# Minibinder variants against a Malvaceae TF-B3 domain-containing protein

A tryptophan on a loop marks the binding site of this target, a TF-B3 domain-containing protein from Malvaceae. The site also takes in methionine-bearing strands and a helix with charged side chains.

Target sequence, possibly one domain of the protein: MQNPDQAKERFSKRLTQNEIEKCLVLFPITAVEGIFTFEEGRMFCLDVVGRTGEAWTFMATFQTNEDMGSVVSISWPQFVREKALKANDEVTFVRLAPDENDNIHWKKFKIEVRRKIRLFGQDIWGDLMV

Starting binder, 84 residues with three helices: METREERLERRADEALRRFLKVIEALGFEAVEEFLRELREHRERERARREAEGRELDLGDPDYTEARVNAIERIVRRLERRAAQ

A model of the two together, with the target as the first chain:
């Protein structure tokens, strides 16, 4: 049972190979409900900060995808390449300063990336220094 | 009456709507160039504020305005390329 007192402030997924190849990550709108309000075709920039303090800007667009329905499409080519992201890496966006006046262009996030490493027959999740 | 934030939002929306047409004309490379330039602008702003003894605050309205100004400049330049 979800805790009804928690506002939705984060979303995450495992990256697919196609998303890595296209440097594009798709989130169904249901995964980001409470953070974004879908508006077909609207484009906006996301400001993100990694755990190292490094700042990035990504391009986001609301789209309708034949396979997934309504999505937020996030284009992040430099981040994918510089941080050498791979399929199955788990990316998490954590909203910062959610009391800023609900302006889509000023939403800010912390970005976290985890990778599963197989060691001695066991899977261990580790944080990438992004 | 339109607030500063509402005006900045409207300007950003207008610029990015124009950028959609640039993407249609120039392809995905336009997105990569836009993001590279905007990140470079952010790094210059960070350096300038550090020289003033301040950290870059993403919520600072003056930074927000500088970012919208940069978005408009970058989109305008890429529009000119698309028209060539």
């Amino acid at each position: 049972m979800q805790n009804p007192d928690q506002a939705k402030e984060r979303f995450s997924k495992r990256l697919t190979q196609n998303e890595i190849e296209k440097c594009l990550v798709l989130f169904p709108i249901t995964a980001v409900e409470g953070i974004f309000t879908f508006e077909e075709g609207r484009m906006f920039c996301l400001d993100v900060v990694g755990r190292t303090g490094e700042a990035w800007t990504f391009m986001a667009t609301f789209q309708t995808n034949e396979d997934m329905g309504s999505v937020v499409s996030i284009s992040w080519p430099q981040f994918v390449r510089e941080k050498a992201l791979k399929a199955n890496d788990e990316v998490t966006f954590v909203r910062l300063a959610p009391d800023e006046n609900d302006n889509i262009h000023w939403k800010k996030f912390k970005i976290e990336v985890r990778r599963k490493i197989r060691l001695f027959g066991q899977d261990i999740w580790g944080d990438l220094m992004v | 009456m339109e607030t500063r934030e509402e005006r900045l939002e409207r300007r950003a929306d207008e610029a990015l709507r124009r950028f959609l047409k640039v993407i249609e004309a120039l392809g995905f490379e336009a997105v990569e160039e836009f993001l590279r330039e905007l990140r470079e602008h952010r790094e210059r702003e960070r350096a300038r504020r550090e020289a003033e003894g301040r950290e870059l605050d993403l919520g600072d309205p003056d930074y927000t305005e500088a970012r919208v100004n940069a978005i408009e400049r970058i989109v305008r330049r890429l529009e000119r390329r698309a028209a060539q």

All structures and outcomes here are computed from models of the interface, not measured.

At the start, binder helix 1 lies against target Arg42, Met43, Phe44 and the loop carrying Trp106. Helix 2 crosses the target strand around Met59 and reaches Pro77, Arg81 and Glu82, while helix 3 meets target Asp47 and Trp106. Each variant is made from, and compared with, the best design so far, called the parent.

1. The binder is altered by Glu9Gln, and its predicted grip on the target loosens. In helix 1, Glu9 forms a salt bridge with target Arg42 and a hydrogen bond to Asn103. Glutamine gives up both and bonds to target His105 instead. The two side chains are similar in size, so the missing charge is the likely cost. The parent stays.

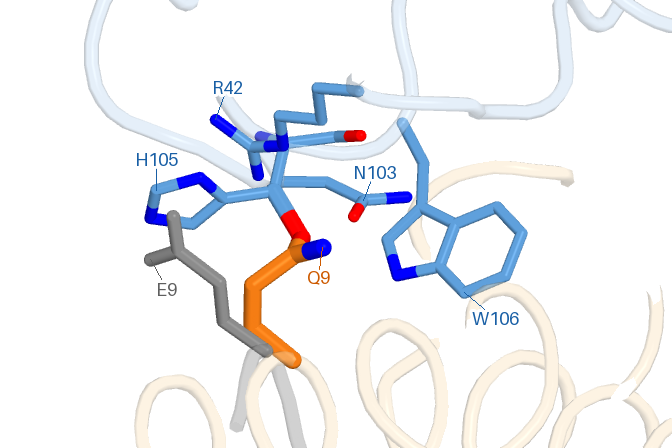
Binder swap Glu9Gln, with the old side chain gray, the new one orange, and target Arg42, Asn103, His105 and Trp106 blue. Throughout, dashed lines are the polar contacts of just the one model drawn; the text goes by what most predictions agree on, which may be fewer bonds.

2. Per the model, Glu55Pro probably boosts affinity for the target. Neither residue at this binder loop position makes steady contact with the target, though binder Val31 now rests against target Met59. Proline restricts the backbone and may steady the loop, an indirect effect that the contacts cannot confirm. This variant becomes the parent.

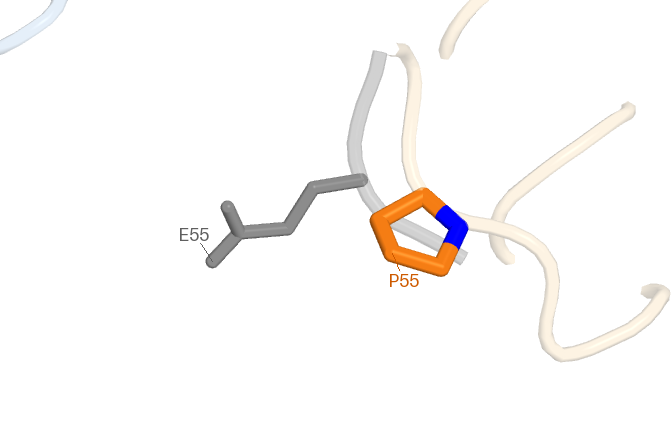
Binder swap Glu55Pro, with no target residue near enough to be drawn.

3. The Glu9Leu variant is predicted to bind far worse. Leucine lies against target Asn103, His105 and Trp106 but cannot keep the salt bridge to target Arg42, which now also has the like charge of binder Arg17 nearby. Binder Asp13 loses its hydrogen bond to target His105. As with glutamine, new loop contacts seem a poor substitute for the acid, and the swap is dropped.

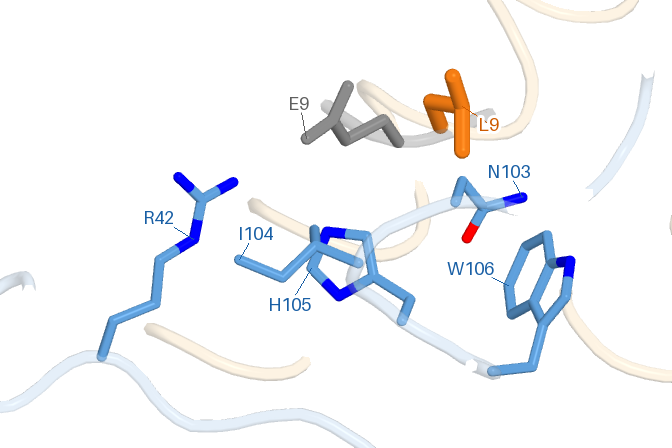
Binder swap Glu9Leu beside target Arg42 and the loop from Asn103 to Trp106.

4. In the prediction, Leu16Thr/Arg39Lys seems to hurt binding badly. The parent's Leu16, in helix 1, covers target Met43 and Phe44. Its Arg39, in helix 2, lies on target Trp56 and pairs with Glu54 and Glu82. The variant cannot be placed reliably on the target, so its contacts are unknown. Threonine offers less hydrophobic surface and lysine lacks arginine's broad, flat tip, so either swap could be responsible. Neither is kept.

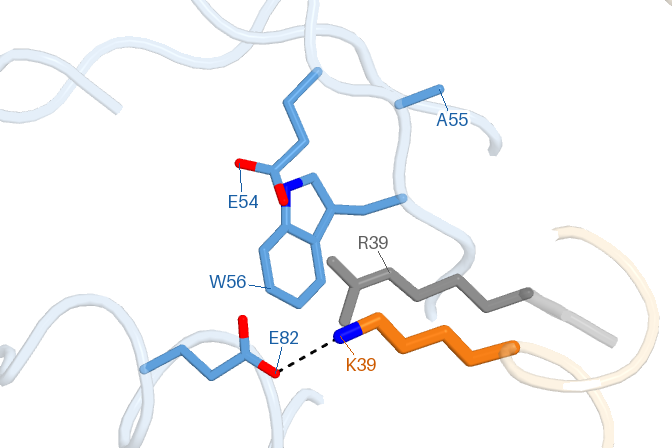
Binder swap Arg39Lys with target Glu54, Ala55, Trp56 and Glu82.

5. With Leu8Val/Phe28Trp/Leu35Gly, the binder's modelled grip loosens greatly. In the parent, Leu8 of helix 1 touches target Trp106, while in helix 2 Phe28 meets target Pro77 and Leu35 spans target Thr57, Phe58 and Met59. No trustworthy bound arrangement emerges for the variant. Glycine removes the side chain covering that strand and tends to destabilize helices, but its share cannot be separated from those of the other swaps. The parent stays.

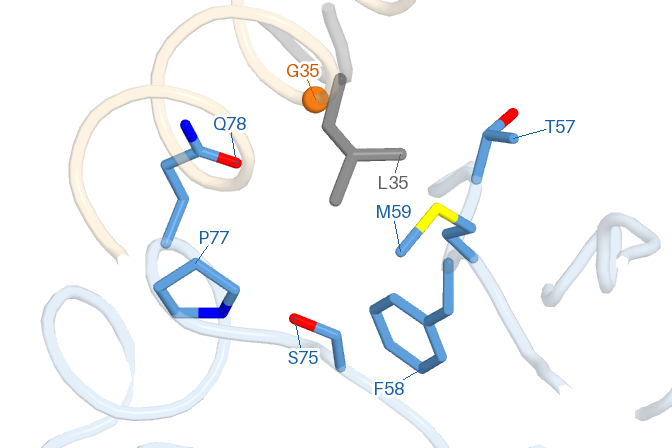
Binder swap Leu35Gly with target Thr57, Phe58, Met59 and Pro77.

6. Per the model, Leu20Arg/Arg46Lys/Thr64Ala probably raises affinity. In helix 1, Arg20 keeps leucine's contact with target Met43 and adds a hydrogen bond to the backbone of target Gly41. Binder position 46 has no steady contact before or after, and position 64 in helix 3 loses its contact with target Trp106. Arginine's long stem and polar tip plausibly suit this spot, though no swap is tested alone. All three are carried forward.

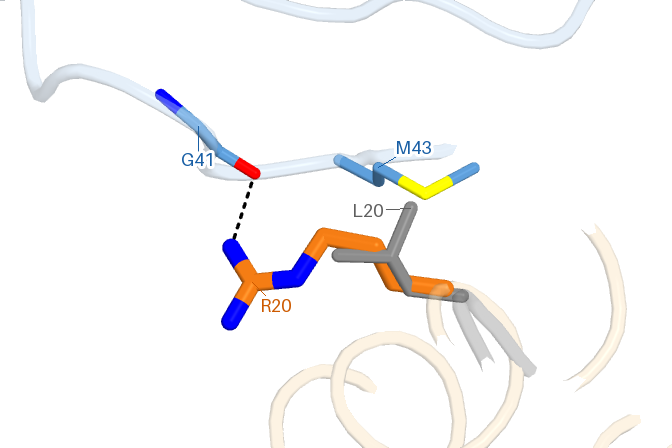
Binder swap Leu20Arg with target Gly41 and Met43.

7. The Phe34Leu variant is expected to bind far worse. The ring of Phe34, in helix 2, sits against target Cys45 and Met59, whereas leucine only grazes Met59. Binder Phe19 also loses its hold on that methionine. Hydrophobic character alone appears insufficient here, and the ring's reach and flat face probably matter. The parent keeps Phe34.

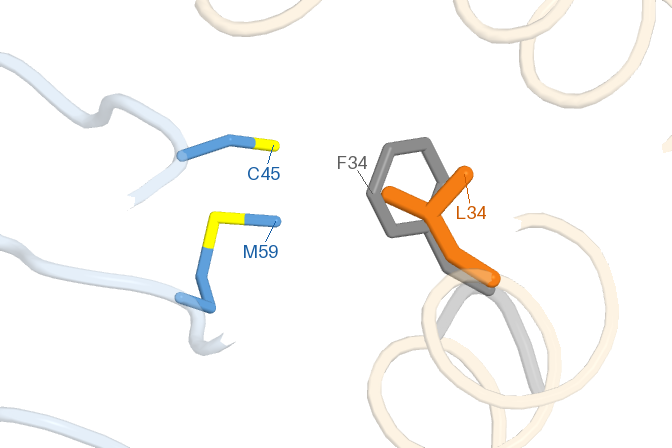
Binder swap Phe34Leu with target Cys45 and Met59.

8. Leu38Asn seems to hurt predicted binding severely. Leu38, in helix 2, only brushes target Cys45 and Thr57. Asparagine settles against Thr57, and hydrogen bonds appear elsewhere, to target Trp56 and Lys108. These contacts do not explain the loss. Burying a polar amide or weakening the helix might, and the swap is dropped.

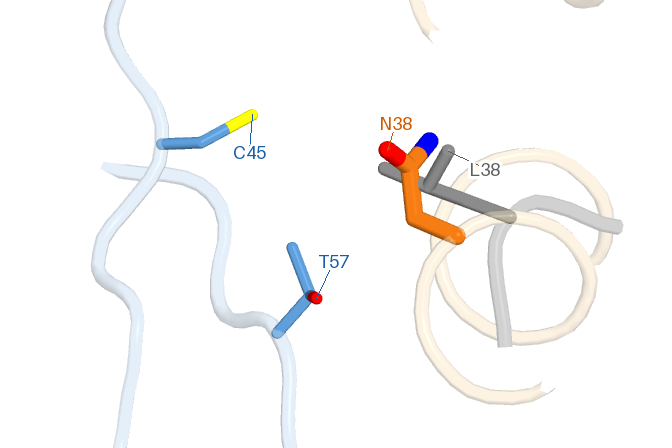
Binder swap Leu38Asn with target Cys45 and Thr57.

9. The binder is altered by Ile23Val, and its computed grip tightens. The smaller helix 1 side chain eases away from target Met43, keeping only a faint contact. Meanwhile binder Arg20 settles on target Gly41, and binder Ile71 on target Trp106. Trimming one carbon may let the neighbors seat better. This variant becomes the parent.

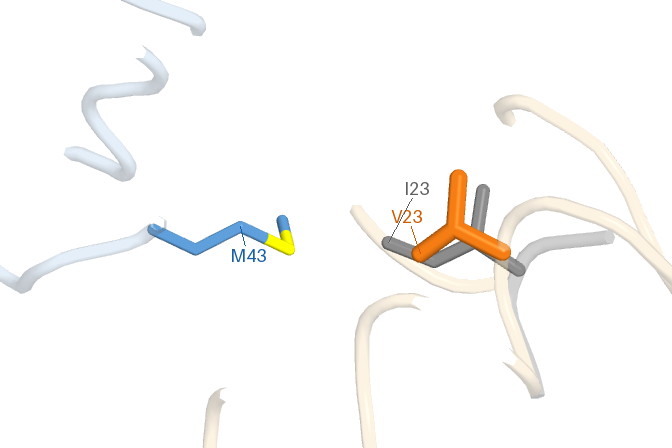
Binder swap Ile23Val with target Met43.

10. Per the model, Val23Ile/Glu32Gln probably lowers affinity. Isoleucine presses on target Met43 again, and binder Phe19 loses contact with it. In helix 2, Gln32 stays on target Pro77 but lacks glutamate's salt bridge to target Arg81. Undoing the previous swap could account for the result by itself, so the cost of the lost charge is unclear. The parent stays.

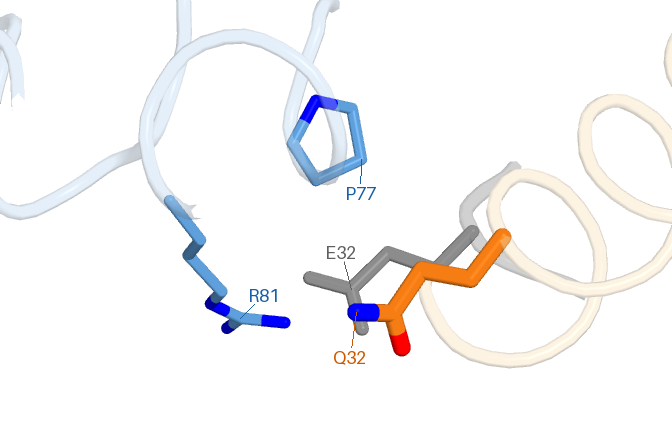
Binder swap Glu32Gln with target Pro77 and Arg81.

11. The Glu9Arg/Glu32Arg/Arg39Leu variant is predicted to bind far worse. Binder position 9, whose only contact in this parent is target His105, shifts to target Ile104. Arg32 gains a backbone hydrogen bond to target Gln78 but puts a positive charge beside target Arg81, where there was a salt bridge. Leu39 loses the bridges to target Glu54 and Glu82 and hardly reaches Trp56. Poorer charge matching is a likely shared cause, and none of the swaps is kept.

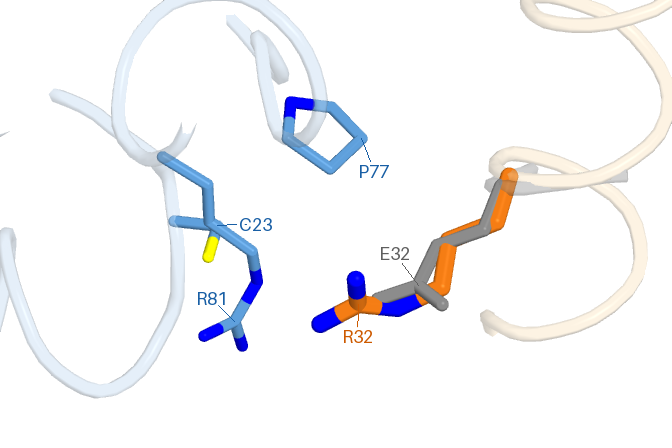
Binder swap Glu32Arg with target Cys23, Pro77 and Arg81.

12. As modelled, Glu5Arg/Glu32Asn/Arg42Leu seems to hurt binding. In helix 1, Arg5 lies on target Asn103 and His105, in a loop that glutamate only skims. Asn32 keeps target Pro77 but loses the bridge to Arg81. In helix 2, binder Arg42 rests on target Ala55 and bonds to its backbone, whereas leucine merely grazes target Thr57. The lost polar interactions may outweigh the new packing. The parent stays.

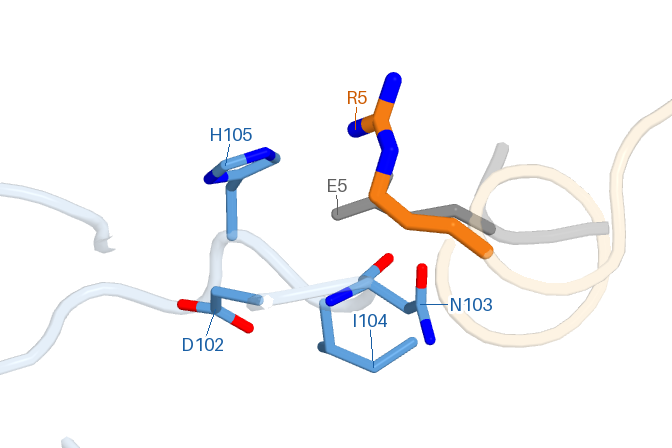
Binder swap Glu5Arg with target Asp102, Asn103, Ile104 and His105.

13. With Phe19Leu, the binder's predicted grip stays about as it was. Phe19, in helix 1, touches target Met43 and Met59, and leucine keeps only Met43. At target Trp106, binder Ala64 gains contact as Ile71 loses it. Unlike position 34, this position appears to accept a smaller hydrophobic residue. With no gain, the parent is retained.

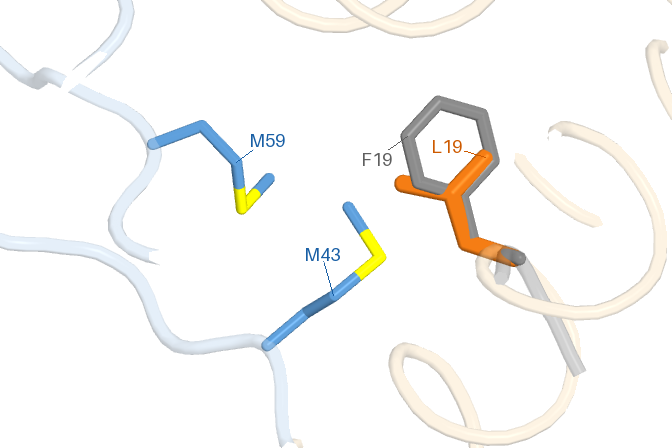
Binder swap Phe19Leu with target Met43 and Met59.

14. Per the model, Arg36Ser/His41Phe probably boosts affinity. Both swaps are in helix 2. Position 36 just brushes target Gln78 before and after, position 41 has no steady contact either way, and binder Ile71 comes off target Trp106. The contacts offer no explanation, though an effect within the binder's own fold is possible. Both swaps are carried forward.

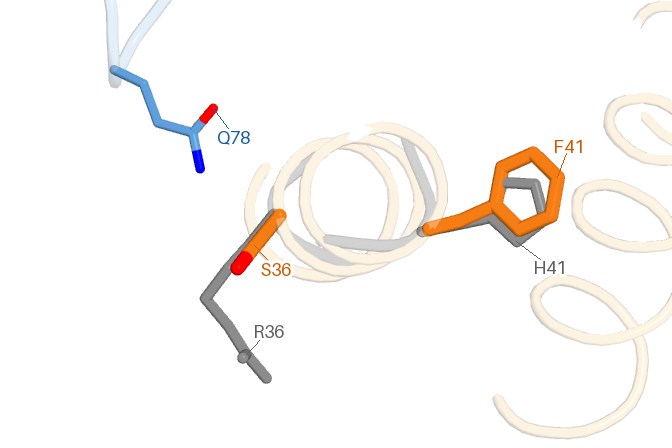
Binder swaps Arg36Ser/His41Phe with target Gln78.

15. The Glu5Phe/Glu32Ile variant is expected to bind about as well as the parent. Binder Glu5 here lies on target Ile104 and His105 and bonds to the His105 backbone, while phenylalanine rests on Asn103 and His105 without that bond. Ile32 keeps target Pro77 and loses the bridge to Arg81. That bridge seems dispensable in this setting, although the two swaps could be offsetting each other. The parent stays.

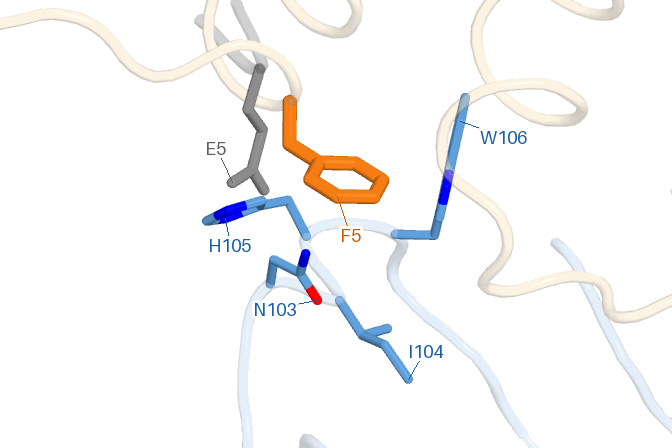
Binder swap Glu5Phe with target Asn103, Ile104, His105 and Trp106.

16. Ser36Asn seems neutral for predicted binding. Serine scarcely reaches target Gln78, whereas asparagine forms a hydrogen bond to it, as does the backbone of binder Leu35. Such bonds may bring little when they merely replace bonds to water. The parent keeps Ser36.

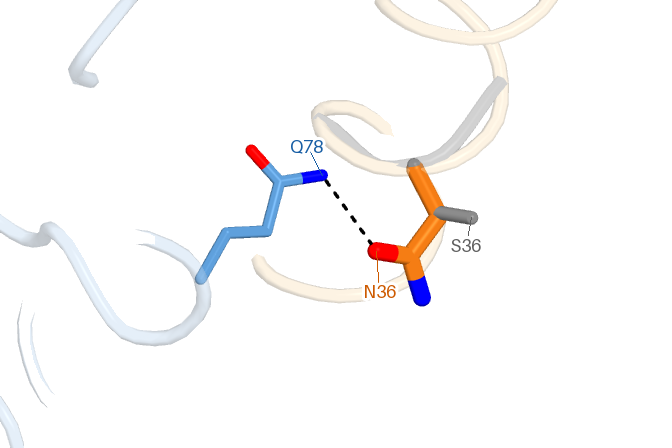
Binder swap Ser36Asn with target Gln78.

17. The binder is altered by Glu32Ile/Phe34Met, and its modelled grip loosens greatly. Ile32 again holds target Pro77 without the bridge to Arg81. Met34 loses the ring's contact with target Cys45 and only skims Met59. Because Ile32 is tolerated in variant 15 and replacing Phe34 alone is very costly in variant 7, the missing ring is the likelier cause. Neither swap is kept.

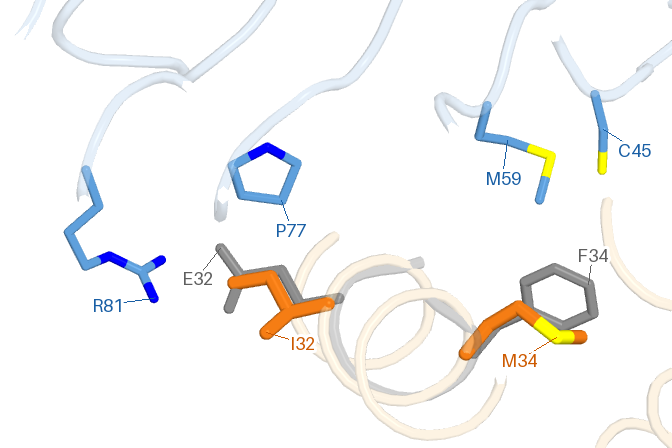
Binder swaps Glu32Ile/Phe34Met with target Cys45, Met59, Pro77 and Arg81.

The best design overall is variant 14, which carries Leu20Arg/Ile23Val/Arg36Ser/His41Phe/Arg46Lys/Glu55Pro/Thr64Ala. It is predicted to bind far better than the starting design, and its interface is modelled with confidence.

Final sequence: METREERLERRADEALRRFRKVVEALGFEAVEEFLSELREFREREKARREAEGRPLDLGDPDYAEARVNAIERIVRRLERRAAQ

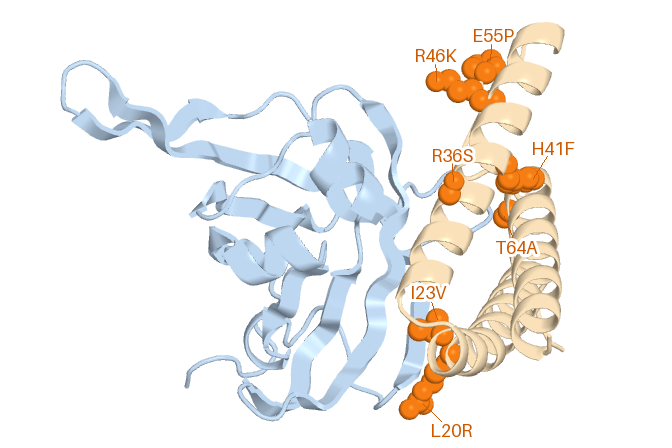
The whole final complex, with the target pale blue, the binder pale orange and the side chains that differ from the start as orange spheres.

The predictions favor a binder that covers target Met43, Cys45 and Met59 with well-fitted hydrophobic side chains. Single swaps support phenylalanine at binder position 34, leucine over asparagine at 38 and valine over isoleucine at 23, while 19 accepts phenylalanine or leucine. Binder Leu16 and Leu35 cover the same strands and look worth keeping, though that evidence comes from combined swaps. Away from the interface, proline is favored at loop position 55.

Around this core, the predictions favor complementary polar groups. Glutamate is preferred at binder position 9, even though Asp13 supplies the salt bridge to target Arg42 in the final model. Binder arginines at 20, 39, 42 and 67 meet target Gly41, Glu82, Ala55 and Asp47 respectively, although none is tested alone. Binder position 32 rests on target Pro77 and can pair with Arg81, but may not need to. The changes to avoid are replacing the Phe34 ring with leucine or methionine, putting asparagine at 38 and removing the acid at 9. Shrinking the core leucines or setting a positive charge against target Arg81 is probably unfavorable too.